# Sequence variants of a nanobody against a YCII-related domain-containing protein

The target is a YCII-related domain-containing protein from Gammaproteobacteria.

Target sequence: MDYFAIVCFDVAESADGRAKAGEEHRQRLRDLEAEGRLLTAGPLPRTDAYGRITEGYQGSIIIAAFDSLESARQWAKVDPYNAEGVYMETAVYPYKKVF

Starting nanobody, numbered sequentially along the chain: QVQLVESGGGLVQAGGSLRLSCAASGSTSNIERMGWYRQAPGKQRELVAAIMSDGYTRYADSVKGRFTISRGNAKNTVYLQMNSLSVEDTAVYYCAAIVLLPSSSPYIIRYERYWGQGTQVTVSS

Modelled complex:
């Protein structure tokens, strides 16, 4: 397995969907972690016009191990956040851990 | 470009049933998900039910066992069967679709969400 970086970008009003599907989303990450496949994951906070961190999130980063780019893409596509319409775009790239 | 047209809303007595329909037209071959949202006066819009392109369904806890989402034969139409309605179900119901957009990059998955104009459901006691 190789690492892939999965970078997700939220729609403008994603807070309701994140609240409703958040536990199911986190369980998928716990499953990867239990398999030793999760390097890191976390949401991306929003900022105001001055760059200060505010309430809410504008995206997510997940770095985890998959057999291929296509398996990483399929895993990303079925996220419960997508059923709630949280993400407008997801980028999936191979990732090499150097540090 | 996807256009969504809802129908089937109206007035119904508590304990009754309604069936909502949503027809998608336009560039419908890449619809990944269709679903129903609702918004009651003074409340935020909430997901009611969704059906994914692979047939997986998802329901709000408040409607499980009472509402059923299904897809028509042509897969461009979704239905919401609403049974055992109560006044708490009174809302404007919106059809929504998520479309997988074409991308020249194998690294990018893009979605665009489309909304219908909404249909009023009113449950009287």
């Amino acid at each position: 397995m190789d690492y892939f970086a999965i970078v997700c970008f939220d729609v403008a009003e994603s807070a309701d969907g994140r609240a409703k599907a958040g536990e199911e989303h986190r369980q998928r990450l716990r499953d990867l972690e239990a398999e030793g496949r999760l390097l890191t994951a976390g949401p991306l906070p929003r900022t105001d016009a001055y760059g200060r961190i505010t309430e809410g999130y504008q995206g997510s980063i997940i770095i985890a191990a998959f057999d291929s780019l296509e398996s990483a893409r399929q895993w990303a596509k079925v996220d419960p956040y997508n059923a709630e319409g949280v993400y407008m775009e997801t980028a999936v790239y191979p990732y090499k851990k150097v540090f | 470009q996807v256009q969504l047209v809802e129908s089937g809303g109206g007035l119904v007595q508590a304990g009754g049933s309604l069936r909502l329909s949503c027809a998608a037209s336009g560039s419908t071959s890449n619809i990944e998900r269709m679903g129903w949202y609702r918004q009651a006066p003074g409340k935020q819009r909430e997901l009611v039910a969704a059906i994914m392109s692979d047939g997986y369904t998802r329901y709000a806890d408040s409607v499980k066992g009472r509402f059923t989402i299904s897809r028509g034969n042509a897969k461009n139409t979704v239905y919401l069967q609403m049974n055992s309605l109560s006044v708490e179900d009174t809302a404007v119901y919106y059809c929504a679709a998520i479309v997988l957009l074409p991308s020249s990059s194998p690294y990018i998955i893009r979605y665009e969400r489309y909304w219908g104009q909404g249909t009023q459901v009113t449950v009287s006691s």

All structures and binding effects described here are computed predictions, and none has been measured experimentally.

## Round 1: Positions 107 and 109

Leucine in place of Tyr107 and threonine in place of Ile109, both in the nanobody's CDR3, are together predicted to weaken binding. In the starting design, Tyr107 rests against target Leu69, Val92, Tyr93 and Pro94, and Ile109 against target Arg73 and Lys77. Their backbones pair with a target strand at Val92 and Thr90, respectively. The smaller side chains may support this pairing less well, but the variant cannot be placed reliably on the target. The starting design remains the parent sequence.

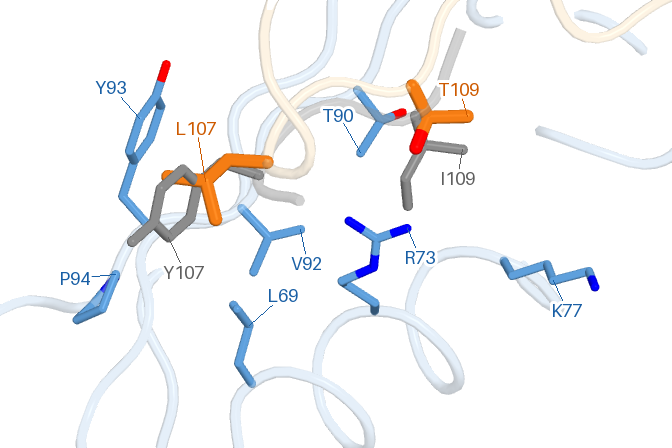
Leucine and threonine (orange) in place of Tyr107 and Ile109 (gray), with target residues including Arg73, Lys77 and Tyr93 (blue). In every panel, a dashed line is a polar contact in that particular model; a bond that most other predictions lack is treated as absent in the text.

## Round 2: Positions 107 and 113

Threonine in place of Tyr107, with glutamate in place of Arg113, is expected to reduce affinity greatly. Binder Arg113 lies against target Gly85 and hydrogen-bonds to its backbone. Glutamate cannot donate such a bond, and threonine offers much less surface than tyrosine. Either loss could matter, although no dependable model of this complex emerges.

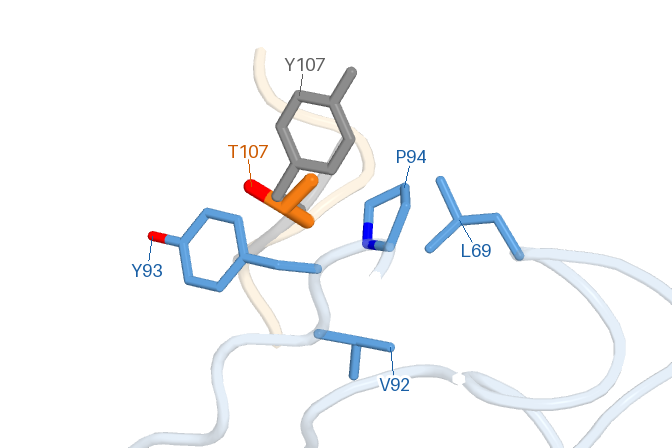
Threonine in place of Tyr107, with target Leu69, Val92, Tyr93 and Pro94.

## Round 3: Positions 58 and 106

With tyrosine in place of Arg58 and glutamate in place of Pro106, the nanobody is predicted to bind more weakly. Arg58, in CDR2, forms salt bridges with target Glu24 and Glu84, while the backbone of Pro106 hydrogen-bonds to target Arg73. Removing a complementary charge and a loop-stiffening proline could each carry a cost, but the variant's position on the target is too uncertain to tell.

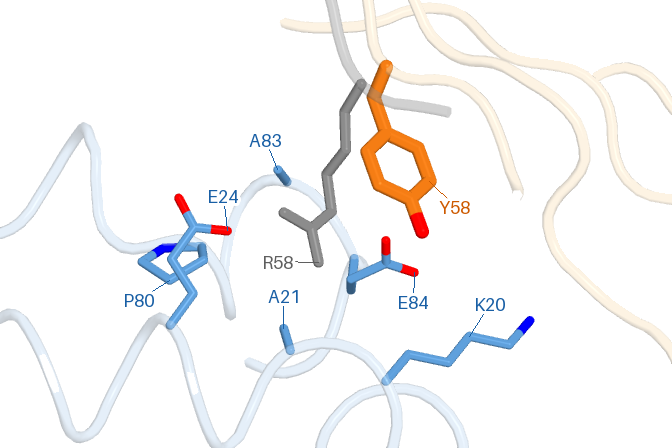
Tyrosine in place of Arg58, with target residues including Glu24 and Glu84.

## Round 4: Positions 107 and 111

The combination of arginine in place of Tyr107 and phenylalanine in place of Tyr111 is predicted to be very harmful. Binder Tyr111 contacts target Asn82 and Met88 and pairs with the Met88 backbone. Phenylalanine keeps the ring without its hydroxyl, while arginine would bring a charge to the largely nonpolar patch under Tyr107. The new contacts cannot be modelled with confidence, and neither replacement can be singled out.

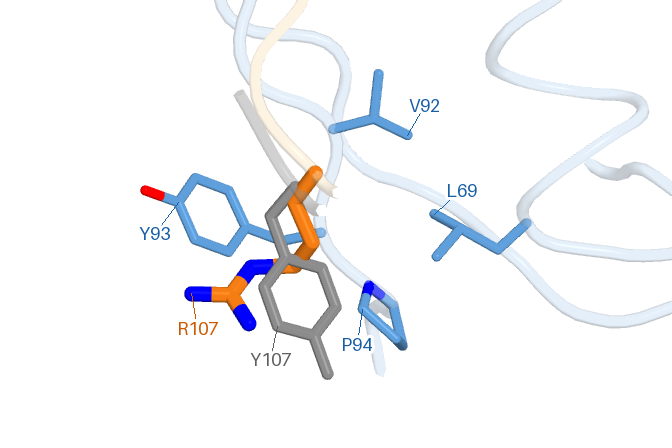
Arginine in place of Tyr107, with target Leu69, Val92, Tyr93 and Pro94.

## Round 5: Position 100

Glutamate in place of Leu100, in CDR3, is predicted to strengthen binding. Leucine only grazes target Lys77, whereas glutamate forms salt bridges with Arg73 and Lys77, a turn apart on a target helix. Matching this basic patch with a negative charge probably explains the gain. Elsewhere, binder Tyr56 gains a hydrogen bond to target Glu24, and binder Arg113 no longer lies against target Gly85. This variant becomes the parent sequence.

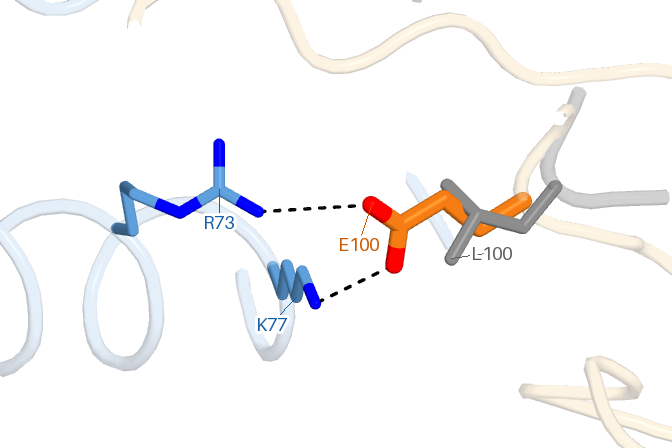
Glutamate in place of Leu100, with target Arg73 and Lys77.

## Round 6: Position 58

With tyrosine in place of Arg58 as the only replacement, the modelled interface deteriorates sharply. The salt bridges to target Glu24 and Glu84 disappear, and the ring simply leans on Glu24. In this parent sequence, tyrosine appears to give up the charge pairing and gain little packing in return.

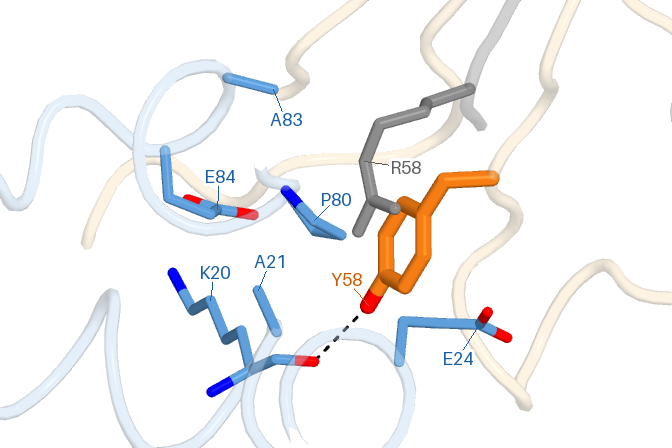
Tyrosine in place of Arg58, with target residues including Glu24, Pro80 and Glu84.

## Round 7: Positions 102 and 109

Aspartate in place of Pro102, with threonine in place of Ile109, is expected to reduce affinity. Neither side chain at CDR3 position 102 makes a lasting contact with the target. Thr109 keeps the backbone bond to target Thr90 but lacks isoleucine's packing against target Arg73 and Lys77, and binder Ile108 loses contact with target Ala91. The cost could come from lost packing, a less constrained loop, or both.

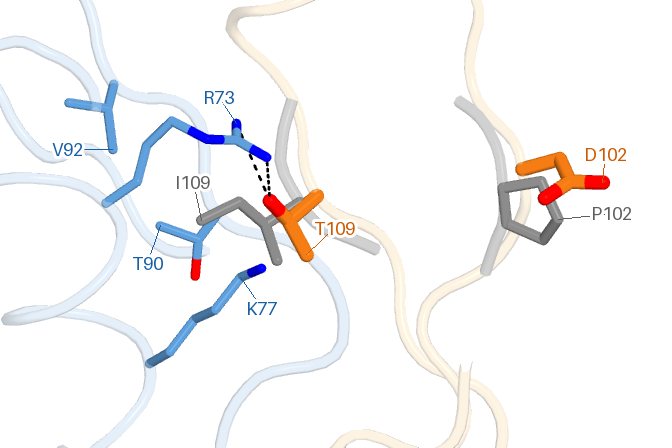
Threonine in place of Ile109 and aspartate in place of Pro102, with target Arg73, Lys77, Thr90 and Val92.

## Round 8: Position 109

On its own, threonine in place of Ile109 is predicted to be harmless, with no clear benefit either. The backbone bond to target Thr90 persists, and the same packing is lost as in round 7. Binder Glu100 also loses its salt bridge to target Arg73, while binder Arg113 gains a hydrogen bond to the backbone of target Gly85. The previous round's penalty therefore seems to involve Asp102, alone or in combination. The parent sequence keeps Ile109.

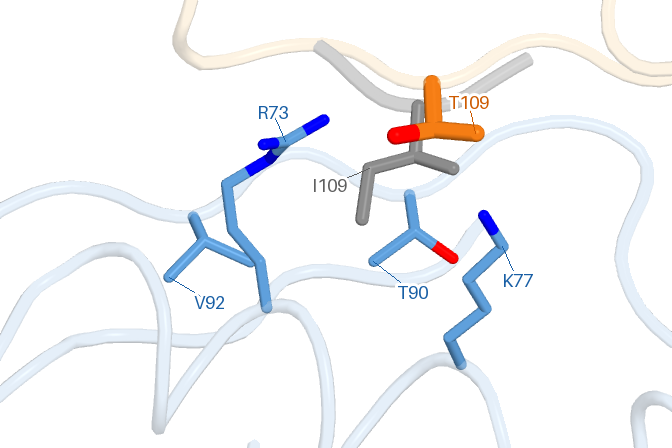
Threonine in place of Ile109, with target Arg73, Lys77, Thr90 and Val92.

## Round 9: Position 110

Histidine in place of Arg110 leaves predicted affinity about the same. In CDR3, arginine lies along target Glu89 and forms a salt bridge with it. Histidine instead hydrogen-bonds to Glu89 and the backbone of target Met88, and binder Arg58 gains packing against target Glu84. These contacts may offset the lost charge pair. The replacement is not carried forward.

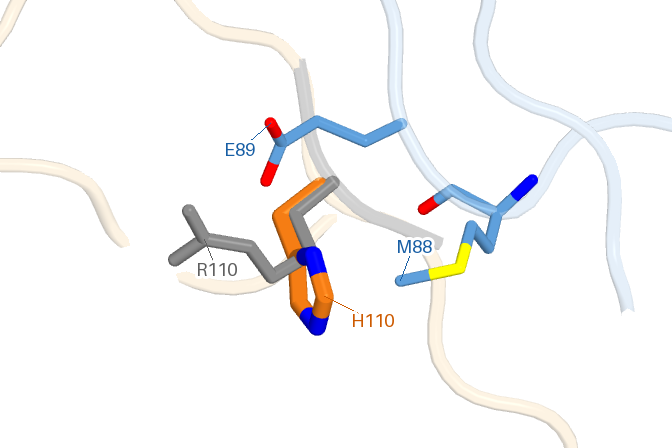
Histidine in place of Arg110, with target Met88 and Glu89.

## Round 10: Positions 33 and 58

With threonine in place of Arg33 and tyrosine in place of Arg58, the nanobody is predicted to bind much more tightly. Arg33, in CDR1, sits against target Asn82 and Ala83, whereas threonine only brushes target Lys77. Tyr58 now settles among target Ala21, Glu24, Pro80 and Glu84, hydrogen-bonding to Glu84 and the Lys20 backbone.

Other contacts shift too. Binder Met52 moves from target Ala83 to Pro80, binder Asp54 meets target Val78, and framework Lys64 forms a salt bridge with target Glu24. Binder Tyr111 loses its backbone bond to target Met88.

This variant differs from that of round 6 only at position 33, which suggests that shortening that side chain lets the tyrosine seat more fully. Thr33 is not examined alongside Arg58. Both replacements enter the parent sequence.

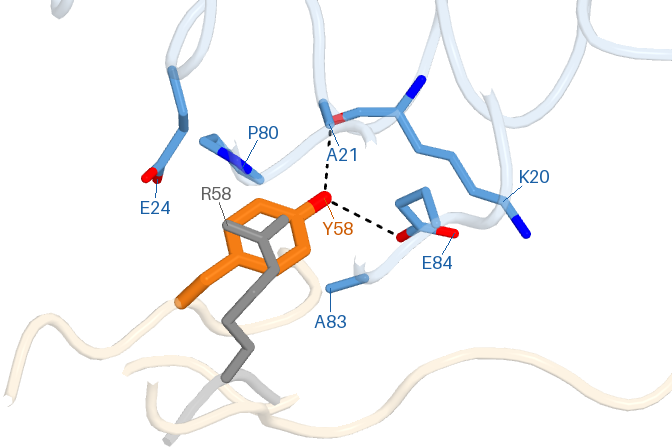
Tyrosine in place of Arg58, with target residues including Lys20, Ala21, Glu24, Pro80 and Glu84.

## Round 11: Position 58

Alanine in place of Tyr58 is predicted to weaken binding substantially. The methyl group scarcely reaches target Glu24, so the tyrosine's packing and hydrogen bonds are lost, as is the salt bridge from binder Lys64 to Glu24. Binder Tyr111 regains its backbone bond to target Met88 but leaves target Lys77. Alanine is probably too small for this site between the target helices.

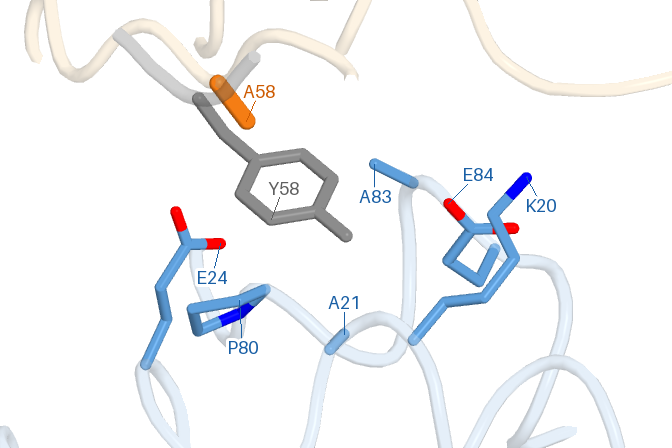
Alanine in place of Tyr58, with target residues including Ala21, Glu24 and Pro80.

## Round 12: Position 58

Tryptophan in place of Tyr58 is predicted to be very harmful. Despite its size, tryptophan contacts only target Glu24 and reproduces none of the tyrosine's hydrogen bonds. Binder Tyr111 exchanges contact with target Lys77 for Met88 and Glu89, which does not compensate. The broad indole may fit the site poorly, so an aromatic ring alone seems insufficient.

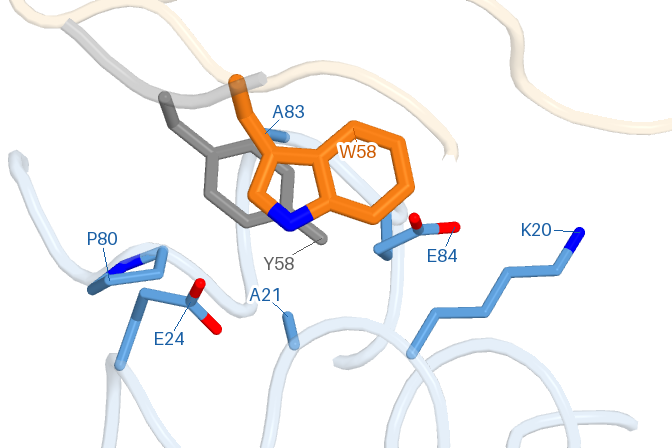
Tryptophan in place of Tyr58, with target residues including Glu24, Pro80 and Glu84.

## Round 13: Position 107

With threonine in place of Tyr107, the modelled interface deteriorates. Threonine preserves the backbone bond to target Val92 and the contact with target Tyr93, but not the packing against Leu69 and Val92. Binder Pro106 picks up a contact with Leu69. Since the strand pairing survives, the loss probably reflects the nonpolar surface that the tyrosine ring covers.

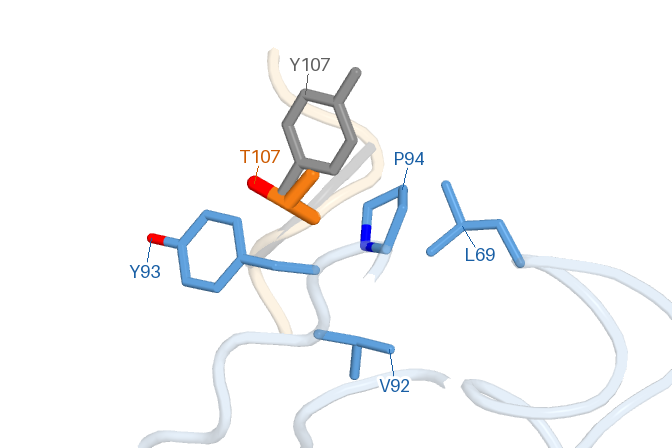
Threonine in place of Tyr107, with target Leu69, Val92, Tyr93 and Pro94.

## Round 14: Positions 53 and 58

Asparagine in place of Ser53 and lysine in place of Tyr58, both in CDR2, are together expected to reduce affinity. Serine's marginal contact with target Val78 disappears. Lysine lies along target Ala21, Glu24 and Glu84 and forms a salt bridge with Glu24, but binder Lys64 loses its own bridge to that residue. The new charge may therefore add little, while the tyrosine's hydrogen bonds and its contact with target Pro80 are gone. The two replacements are not assessed separately.

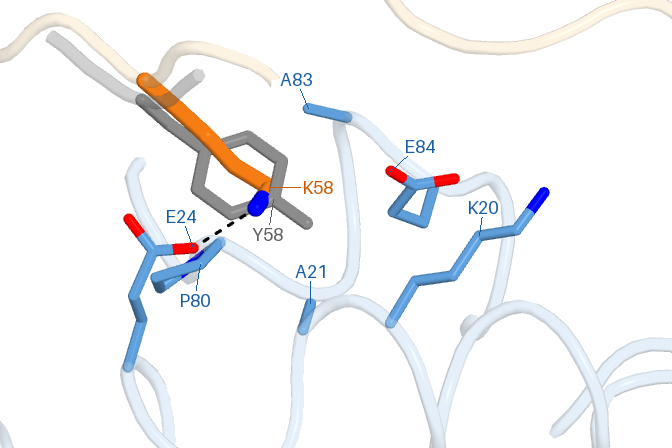
Lysine in place of Tyr58, with target residues including Ala21, Glu24 and Glu84.

## Round 15: Positions 32 and 107

A nanobody with arginine in place of Glu32 and leucine in place of Tyr107 is predicted to bind far more weakly. Glu32, in CDR1, forms a salt bridge with target Lys77, whereas arginine puts a positive charge beside that lysine. Leu107 retains contact with target Leu69 and Tyr93 and the backbone bond to Val92. Binder Tyr58 also loses its packing against target Ala21 and Pro80. Charge repulsion is a plausible contributor, but it cannot be separated from the loss of the ring at position 107.

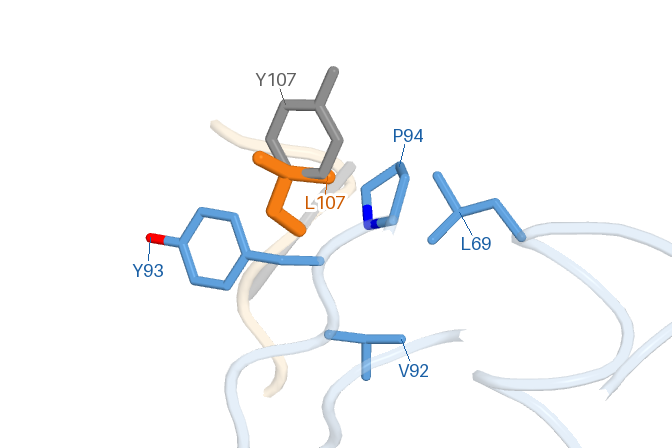
Leucine in place of Tyr107, with target Leu69, Val92, Tyr93 and Pro94.

## Round 16: Positions 32 and 106

Aspartate in place of Glu32, with leucine in place of Pro106, is expected to leave affinity essentially unchanged. Aspartate keeps the salt bridge to target Lys77, suggesting that either acid can serve. Leucine keeps the backbone bond to target Arg73 and adds contact with target Leu69. Binder Ser105 and Tyr111 gain hydrogen bonds to target Arg73 and Thr90, respectively, while binder Tyr56 loses its bond to target Glu24. The parent sequence remains that of round 10.

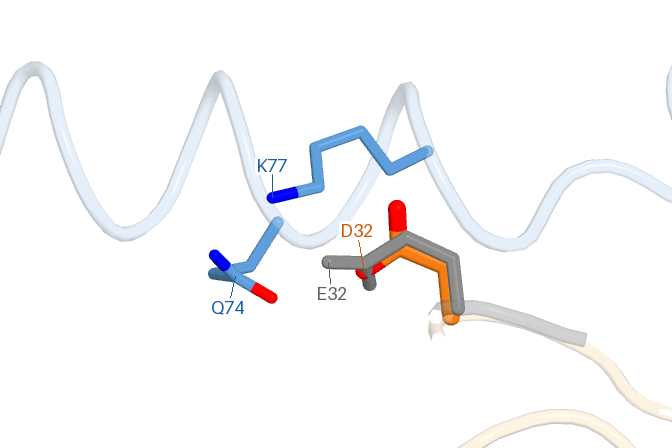
Aspartate in place of Glu32, with target Gln74 and Lys77.

## Round 17: Positions 33 and 58

Isoleucine in place of Thr33, with leucine in place of Tyr58, is expected to enhance affinity. Where threonine hardly reaches the target, isoleucine rests against target Asn82 and Ala83. Leucine keeps only the tyrosine's contact with target Pro80. Binder Tyr111 gains packing against target Tyr87, Met88 and Glu89, while binder Met52, Asp54 and Tyr56 lose contacts with target Pro80, Val78 and Glu24, respectively. Closer packing around Ile33 and Tyr111 may outweigh the losses in CDR2, although neither replacement can be credited alone. Both are retained.

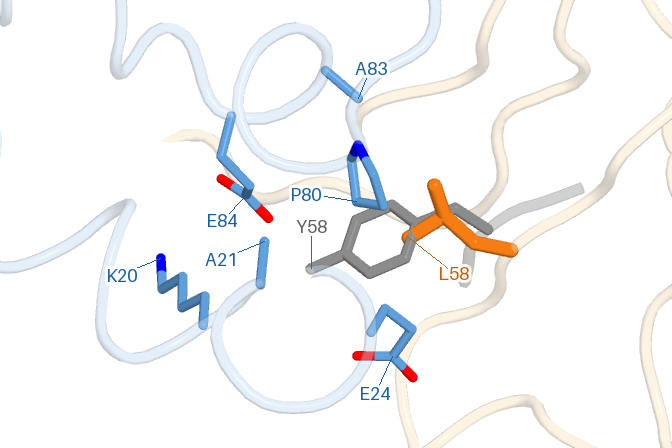
Leucine in place of Tyr58, with target residues including Glu24, Pro80 and Ala83.

## The resulting design and what the predictions favor

The round 17 variant is the best overall and is predicted to bind much more tightly than the starting nanobody, from which it differs by Ile33, Leu58 and Glu100.

Final sequence: QVQLVESGGGLVQAGGSLRLSCAASGSTSNIEIMGWYRQAPGKQRELVAAIMSDGYTLYADSVKGRFTISRGNAKNTVYLQMNSLSVEDTAVYYCAAIVELPSSSPYIIRYERYWGQGTQVTVSS

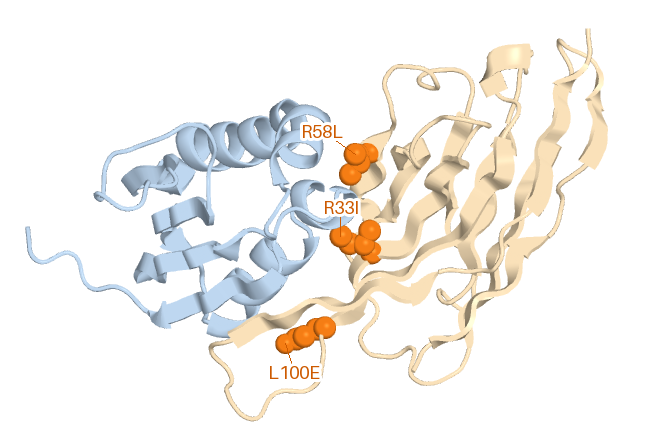
The final complex, with the target in pale blue, the nanobody in pale orange and the side chains that differ from the start as orange spheres.

The predictions favor a CDR3 that runs along the target strand and pairs with its backbone at Thr90 and Val92. Tyrosine is preferred at binder position 107, over target Leu69 and Tyr93, and every variant lacking it is predicted to bind more weakly. Binder Tyr111 lies against target Asn82 and Tyr87 through Thr90, though it is never varied alone. Position 109 tolerates threonine, and position 110 accepts arginine or histidine as a partner for target Glu89.

Acidic side chains are favored opposite the target's basic helix face: glutamate at binder position 100 for Arg73 and Lys77, and glutamate or aspartate at position 32 for Lys77. Binder positions 33 and 58 are best chosen together. Isoleucine with leucine, covering target Asn82, Ala83 and Pro80, is the most favored pair, followed by threonine with tyrosine.

The predictions disfavor Tyr58 alongside Arg33, and alanine or tryptophan at position 58 alongside Thr33. On the less direct evidence of paired replacements, they also argue against a positive charge at position 32 and aspartate in place of Pro102.